Nanobody design against a Vibrio DUF3630 family protein

The target is a DUF3630 family protein from Vibrio: MTSPCIVTMDLHRYLAEQERLDSVLDALDSITKEVTEDLLHYNEVRIGSQRWAFDDVLSVAFETEEFCDICKALAQSTTEPERFLAQRTRYQYMIEAAAEALASTLAERIFHLRKHGGYYHD

The starting binder is a nanobody (VHH) of 126 residues: QVQLVETGGGLVQPGGSLRLSCTASGFDIRNNPMNWVRQAPGKGLEWLSGISGFGTFKYYADSVKGRFTISRDNAKNTLYLQMNSLQPDDTAVYFCAKNVFYDPNGGIEESPGAYWGQGTQVTVSS

In silico complex, binder last:
């Protein structure tokens, strides 16, 4: 009897690898959500000696011209409720997107530390 | 090639529920904001719901808030819309979309790289 299992791909190992990949993505998404909420609630997020806060979210948002334009529009015109609402809504979406983008980069660093057995205070 | 395929539409009685799926291929929905939009017969496009790139934030039009729930499953590369308490005026073709966003004054605005699925028909009739 030959050992065809040695030559052919093991379905069990393939399915186990897919579950591990799904677990990694779920962990990254969970950490990203937690860090995003901390940043938007004005909590500090620390990784080792480094820390991030809402000011860092603003720095990310200001990398776009669109956010700058929205901030100028909000500062200059407050007399038309529908226009103000649209600009405020867009501002909030951009702040949330910036917080989530920053959080996703921090989540990768947090995940990496956990994978290597480091203790981490988030 | 980017592709979005909506499924789960059909005929349902008033008060009923349906769950729509939108399976993406050619890109990961992770890190991509996704939206649901519908078009009722003889009417324009109506934005319904959006979810941020990592799923932290979910957004709903007032017309569906409390009845519809957006979600995603990154492992299956699939976006969902759970629709409850359906009424006849929910009858429409439902689309998922990449790189669009809701403007409270102007409805729907497309960003570069916008892509729409083919749509799935939902009919609510007694």
């Amino acid at each position: 009897m030959t050992s065809p299992c040695i030559v052919t791909m093991d379905l069990h190992r393939y399915l186990a690898e897919q579950e591990r990949l799904d677990s990694v993505l779920d962990a990254l998404d969970s950490i990203t959500k937690e860090v995003t909420e901390d940043l938007l609630h004005y909590n500090e997020v620390r990784i080792g000696s480094q820390r991030w806060a809402f000011d860092d979210v603003l720095s990310v948002a200001f990398e776009t011209e669109e956010f700058c334009d929205i901030c100028k529009a909000l500062a200059q015109s407050t007399t038309e409720p529908e226009r103000f609402l649209a600009q405020r809504t867009r501002y909030q979406y951009m702040i949330e997107a910036a917080a989530e983008a920053l959080a996703s980069t921090l989540a990768e660093r947090i995940f990496h530390l956990r994978k290597h057995g480091g203790y981490y205070h988030d | 090639q980017v592709q979005l395929v909506e499924t789960g539409g059909g005929l349902v009685q008033p008060g009923g529920s349906l769950r729509l799926s939108c399976t993406a291929s050619g890109f990961d929905i992770r890190n991509n904001p996704m939206n649901w939009v519908r078009q009722a017969p003889g009417k324009g496009l109506e934005w319904l719901s959006g979810i941020s790139g990592f799923g932290t934030f979910k957004y709903y039009a007032d017309s569906v808030k409390g009845r519809f729930t957006i979600s995603r499953d990154n492992a299956k590369n699939t976006l969902y819309l759970q629709m409850n308490s359906l009424q006849p005026d929910d009858t429409a073709v439902y689309f998922c979309a990449k790189n669009v966003f809701y403007d409270p004054n102007g409805g729907i605005e497309e960003s570069p790289g916008a892509y729409w699925g083919q749509g799935t028909q939902v009919t609510v009739s007694s």

Residues are numbered sequentially along each chain, not by an antibody scheme. The site is a helical surface of the target with many acidic residues. In the starting design, binder residues 52 to 56 in CDR2 surround target E100 with hydrogen bonds, while binder F54, F57 and Y59 rest their rings on the nearby helices. CDR3 lies against target A86, T89 and R90, and binder R30 and R72 form salt bridges with target D29. All structures and binding effects here are computed, and only experiments could confirm them. Changes are always to the binder.

The first design carries F57I in CDR2, and predicted binding is weaker than for the start. Binder F57 lies against target T36, L40 and E96, whereas the isoleucine variant has no reliable placement on the target. Isoleucine is hydrophobic but shorter and branched, so it probably cannot cover the patch as the flat ring does.

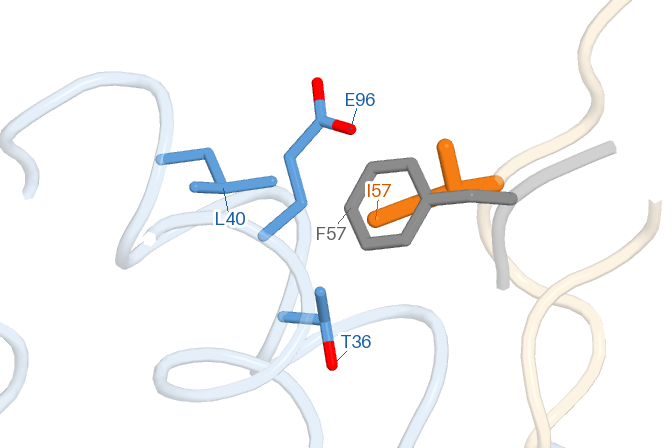
F57I beside target T36, L40 and E96, with the old side chain in gray, the new one in orange and target residues in blue. Here and below, any dashes link polar atoms that lie close in one sampled model; only those that persist from model to model count as bonds in the text.

F54N, also in CDR2, is disfavored by the calculation. Binder F54 packs against target T32, E100 and S104, and its backbone hydrogen-bonds to E100. With asparagine, the binder's position becomes uncertain. A small polar amide could keep the backbone bond in principle, which makes lost ring packing the likelier cause.

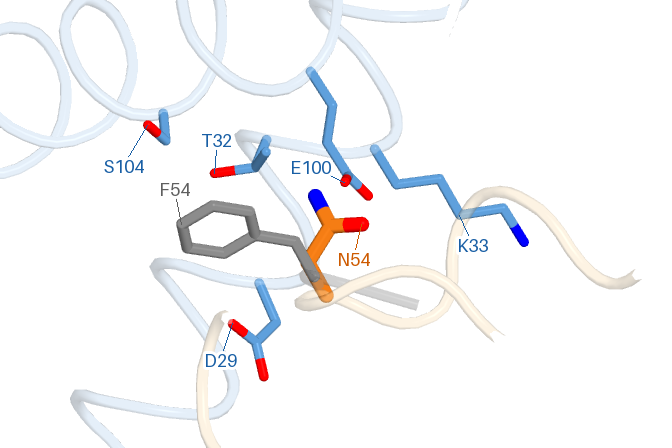
F54N, overlaid on the earlier design's pose, with target D29, T32, K33, E100 and S104.

F54L gives a poorer predicted binder than the start. Leucine keeps the position nonpolar, yet no dependable complex emerges. Hydrophobicity alone seems insufficient against target T32, E100 and S104, where the breadth of an aromatic ring may matter.

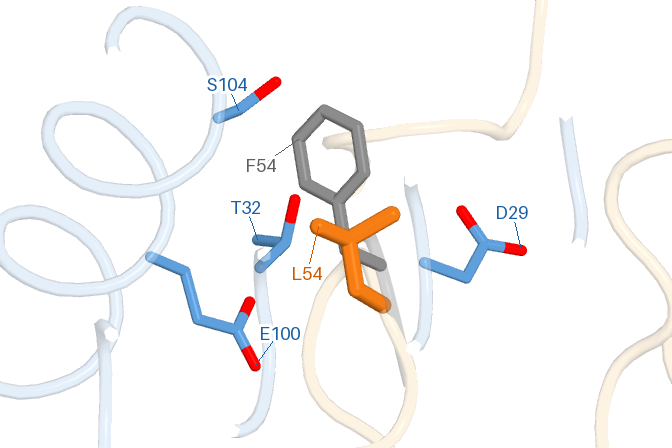
F54L with target D29, T32, E100 and S104.

With D103W in CDR3, computed binding goes up. The aspartate only grazes target A86, while the tryptophan lies against target R90 and Y93. An indole suits such neighbors because its broad face can meet both an arginine side chain and another ring. Elsewhere, binder E109 gains a salt bridge with target R90, and binder N74 comes against target L25. Removing a negative charge near an acidic target may also help. This becomes the best design so far, and D103W is carried forward.

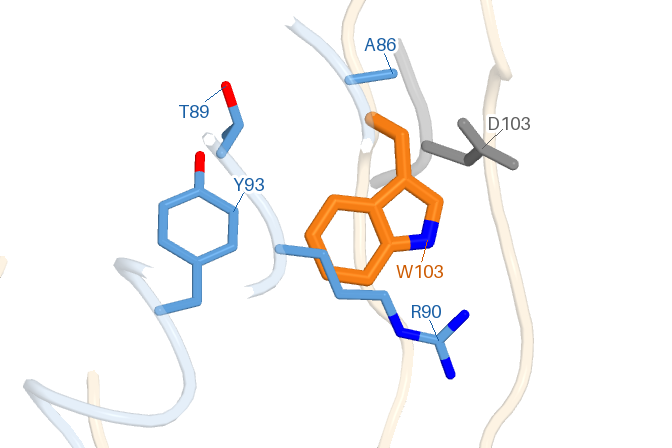
D103W with target A86, T89, R90 and Y93.

Adding F54Y/G55D makes predicted binding much weaker. Before the changes, both binder positions hydrogen-bond to target E100 through the backbone, and the F54 ring sits against target T32, E100 and S104. Afterward, the binder cannot be placed with confidence. Aspartate would bring a negative charge close to E100 and restrict a backbone that glycine leaves flexible, but this design alone cannot separate the two changes.

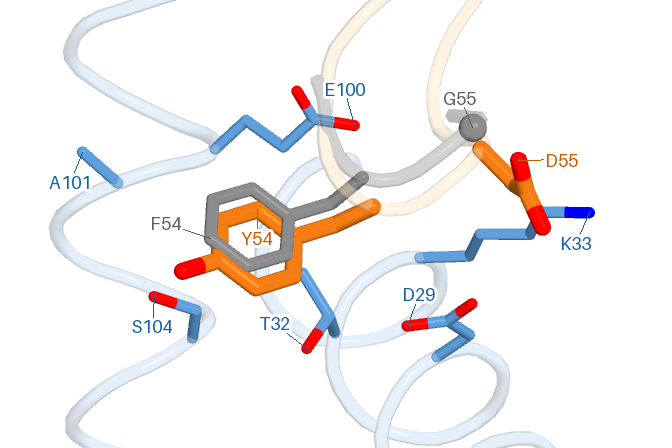
F54Y/G55D, overlaid on the earlier design's pose, with target D29, T32, K33, E100, A101 and S104.

Y102W in CDR3 is disfavored by the calculation relative to the D103W design. Locally the contact grows, since tyrosine only brushes target Y93 and tryptophan packs against it. Binder P104 also gains contact with target A86, and binder D73 moves away from the like charge of target D22. However, binder R72 loses its salt bridge with target D29, and binder N74 leaves target L25. The larger ring may shift the whole binder at a net cost, though these mixed contacts do not settle the cause.

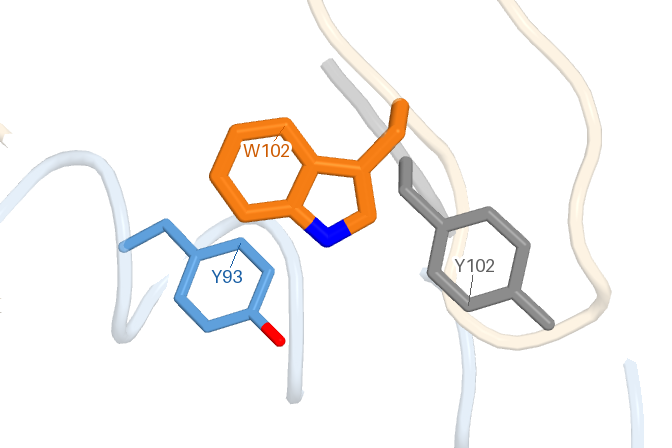
Y102W with target Y93.

F57H is predicted to be severely damaging. The phenylalanine's contacts with target T36, L40 and E96 give way to an ill-defined complex. Histidine is flat and aromatic, but it is smaller and more polar, so it is probably a poor partner for the target's leucine.

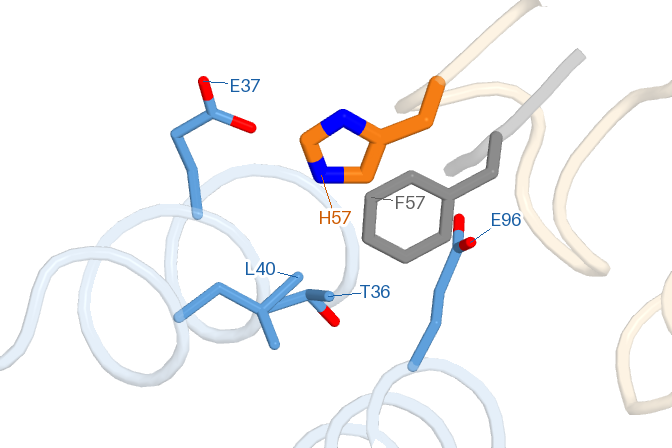
F57H with target T36, E37, L40 and E96.

Computed binding goes down sharply with T56D in CDR2. Binder T56 touches target K33, T36 and E100, and hydrogen-bonds to E100 through both backbone and side chain. The variant has no trustworthy bound arrangement. Aspartate replaces a hydroxyl donor with a carboxylate that would be expected to repel E100, and the nearby target K33 apparently does not compensate.

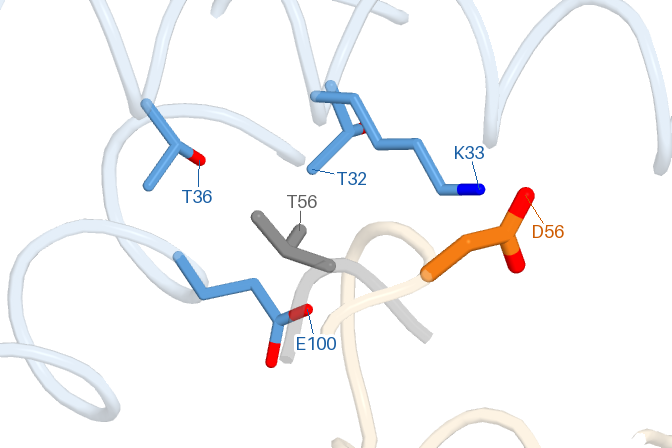
T56D, overlaid on the earlier design's pose, with target T32, K33, T36 and E100.

S52R/P112L gives a far poorer predicted binder. In the best design so far, binder S52 hydrogen-bonds to target E100, while binder P112 in CDR3 has no lasting contact with the target. With both changed, the docking is uncertain. Arginine could crowd the space around E100, and losing proline could alter CDR3, so either change might be responsible.

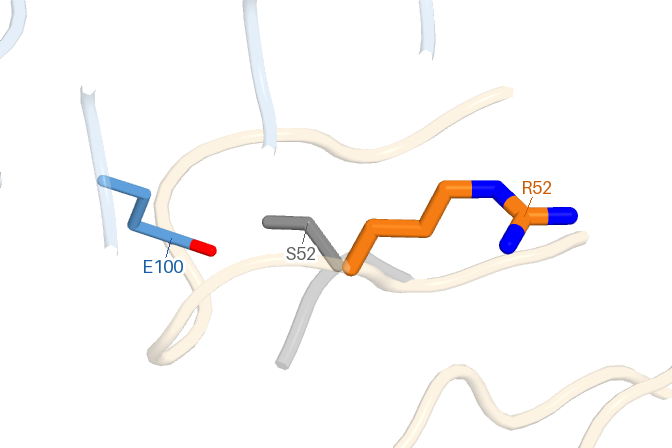
S52R from S52R/P112L, overlaid on the earlier design's pose, with target E100.

The calculation strongly disfavors P104Y in CDR3. Binder P104 rests against target T89, and the tyrosine variant finds no convincing fit. Proline is compact and constrains the backbone, so it may hold the loop in a shape that presents the neighboring W103. Tyrosine would release that constraint while adding bulk.

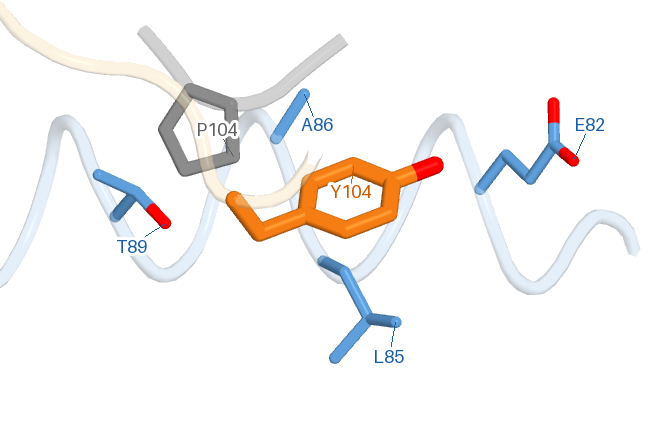
P104Y with target E82, L85, A86 and T89.

With S52R alone, predicted binding is much weaker. The serine's hydrogen bond to target E100 again gives way to an uncertain complex, so the loss does not require P112L. Arginine might look like a natural partner for glutamate, but the CDR2 loop already wraps around E100 and probably leaves room only for a small side chain.

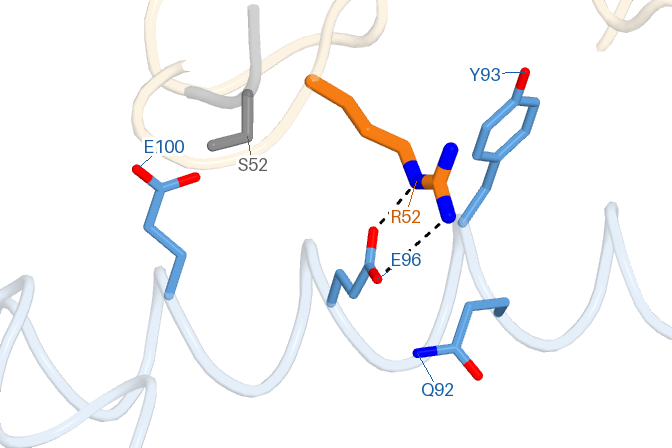
S52R with target Q92, Y93, E96 and E100.

F57R sends computed binding steeply down. Arginine could in principle pair with target E96, but no reliable complex supports that pairing, and the ring that covered target T36 and L40 is gone. Together with isoleucine and histidine, this suggests that the position needs a side chain that is both broad and nonpolar.

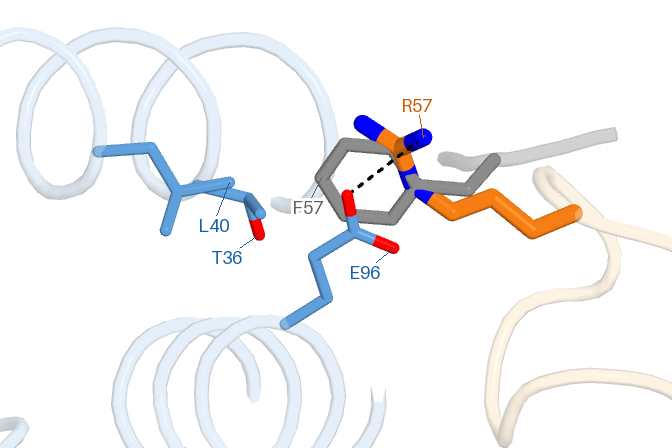
F57R with target T36, L40 and E96.

N31G in CDR1 is favored by the calculation. Neither asparagine nor glycine makes a persistent contact with the target. Elsewhere, binder T56 loses contact with target K33, binder R72 loses its salt bridge with target D29, and binder D73 trades one like-charged neighbor, target D22, for another, D26. These contacts do not explain the gain, although glycine may let the loop adopt a more comfortable shape. N31G/D103W is now the best design so far.

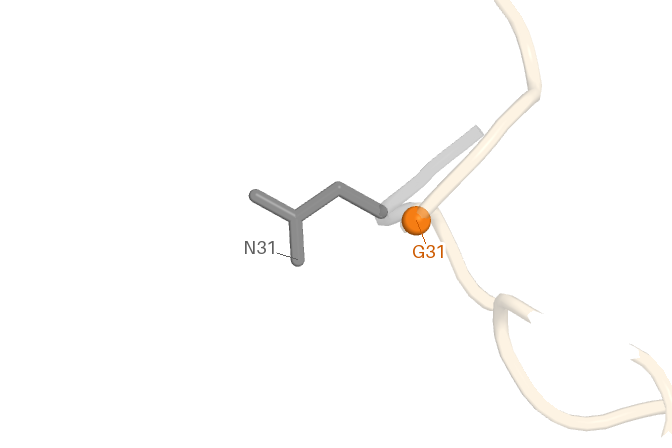
N31G, with no target residue close enough to be drawn.

On this background, F54Y is predicted to be tolerated, with binding about unchanged. Tyrosine keeps the packing against target T32, E100 and S104 and the backbone hydrogen bond to E100. The shared ring seems to do the work, and the hydroxyl adds no evident contact. The change is not kept in this form, but it points to G55D as the likelier problem in F54Y/G55D.

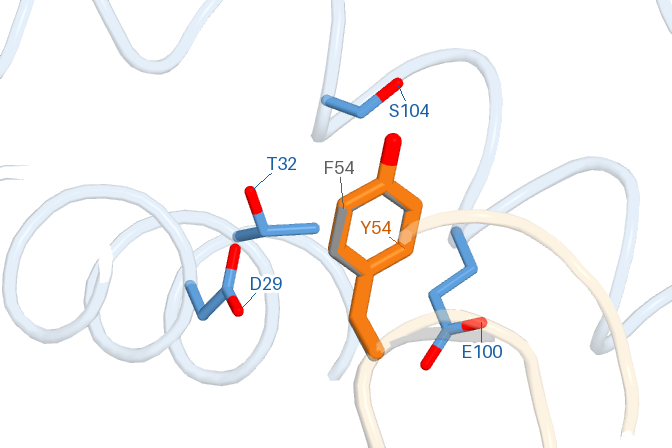
F54Y with target D29, T32, E100 and S104.

F54L, now made on N31G/D103W, yields a much poorer predicted binder. As on the starting design, replacing the ring that meets target T32, E100 and S104 leaves the binder without a clear placement. The changes in CDR1 and CDR3 apparently do not relieve the need for an aromatic residue here.

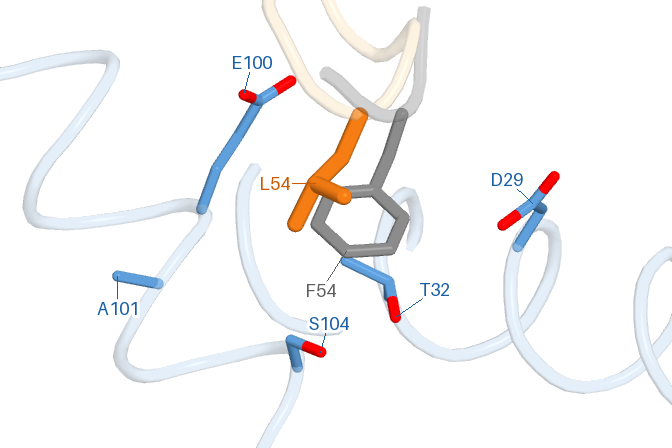
F54L with target D29, T32, E100, A101 and S104.

Y59M in CDR2 is predicted to be highly damaging. Binder Y59 packs against target Y93 and hydrogen-bonds to target E96. Methionine still reaches Y93 but has no hydroxyl to offer E96. The missing bond is a plausible cause, though exchanging a rigid ring for a flexible chain may also contribute.

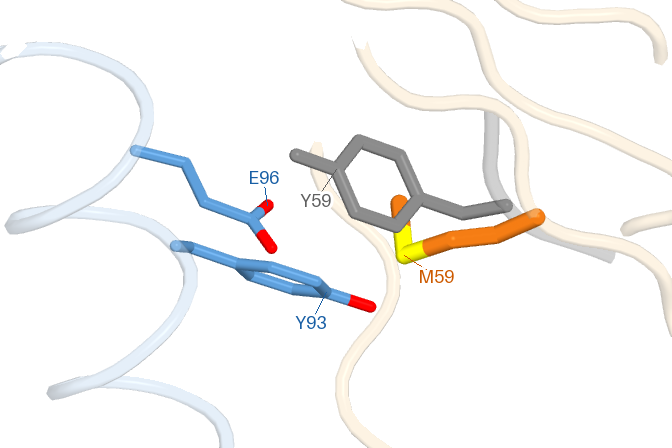
Y59M with target Y93 and E96.

With F54Y/G106N, predicted binding is stronger, and both changes are kept. Binder Y54 retains the phenylalanine's contacts and now also hydrogen-bonds to target S104. In CDR3, binder G106 has no stable contact, while N106 lightly touches target R90. Since F54Y alone is neutral on the same background, the gain appears to depend on G106N, either by itself or together with the tyrosine. So faint a contact explains little, and an effect on loop shape is possible.

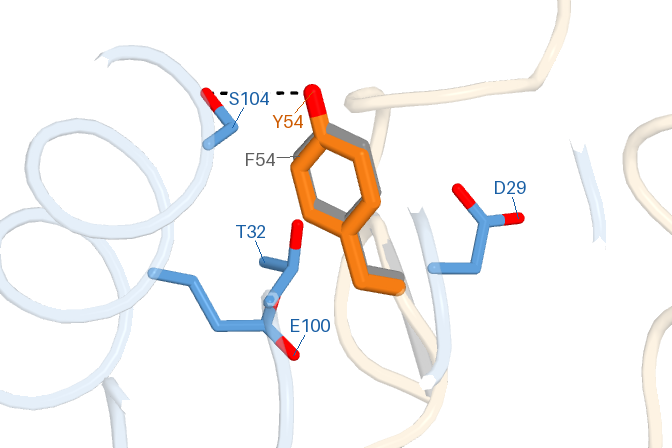
F54Y from F54Y/G106N, with target D29, T32, E100 and S104.

The best design overall is N31G/F54Y/D103W/G106N. It is a far better predicted binder than the start, and its interface is modelled with moderate confidence. Its sequence is: QVQLVETGGGLVQPGGSLRLSCTASGFDIRGNPMNWVRQAPGKGLEWLSGISGYGTFKYYADSVKGRFTISRDNAKNTLYLQMNSLQPDDTAVYFCAKNVFYWPNNGIEESPGAYWGQGTQVTVSS

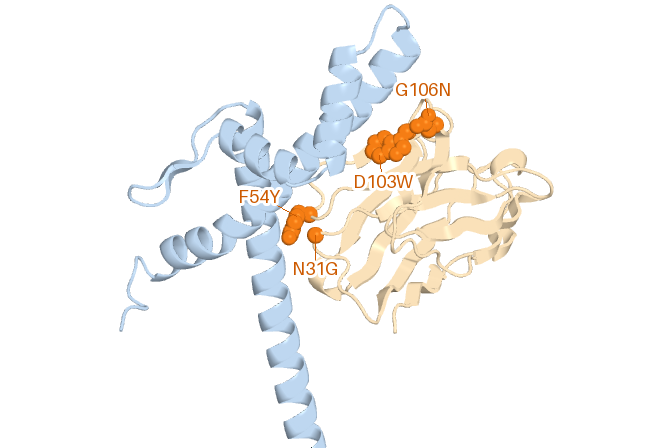
The whole final complex, with the target in pale blue, the binder in pale orange and the side chains that differ from the start as orange spheres.

Against this target, the predictions favor a CDR2 loop that surrounds target E100 with backbone hydrogen bonds and the small hydroxyl side chains of binder S52 and T56. Around it they favor aromatic residues: phenylalanine or tyrosine at binder 54 against target T32 and S104, phenylalanine at binder 57 over target T36 and L40, and tyrosine at binder 59 to reach target Y93 and E96. In CDR3, they favor tryptophan at 103 against target R90 and Y93 and proline at 104 against target T89, with binder E109 pairing with target R90. Binder R30 and N74 hold target D29 in the model, though neither is varied. Glycine at binder 31 and asparagine at 106, the latter alongside Y54, are also favored, for less clear reasons.

The predictions argue against acidic side chains beside target E100, arginine at binder 52, nonaromatic replacements at 54, 57 or 59, and histidine at 57. They also disfavor extra bulk in the form of tryptophan at binder 102 or tyrosine at 104. Although the site is acidic, close-fitting rings and small hydrogen-bond donors fare better in the calculation than the positive charges tried in their place.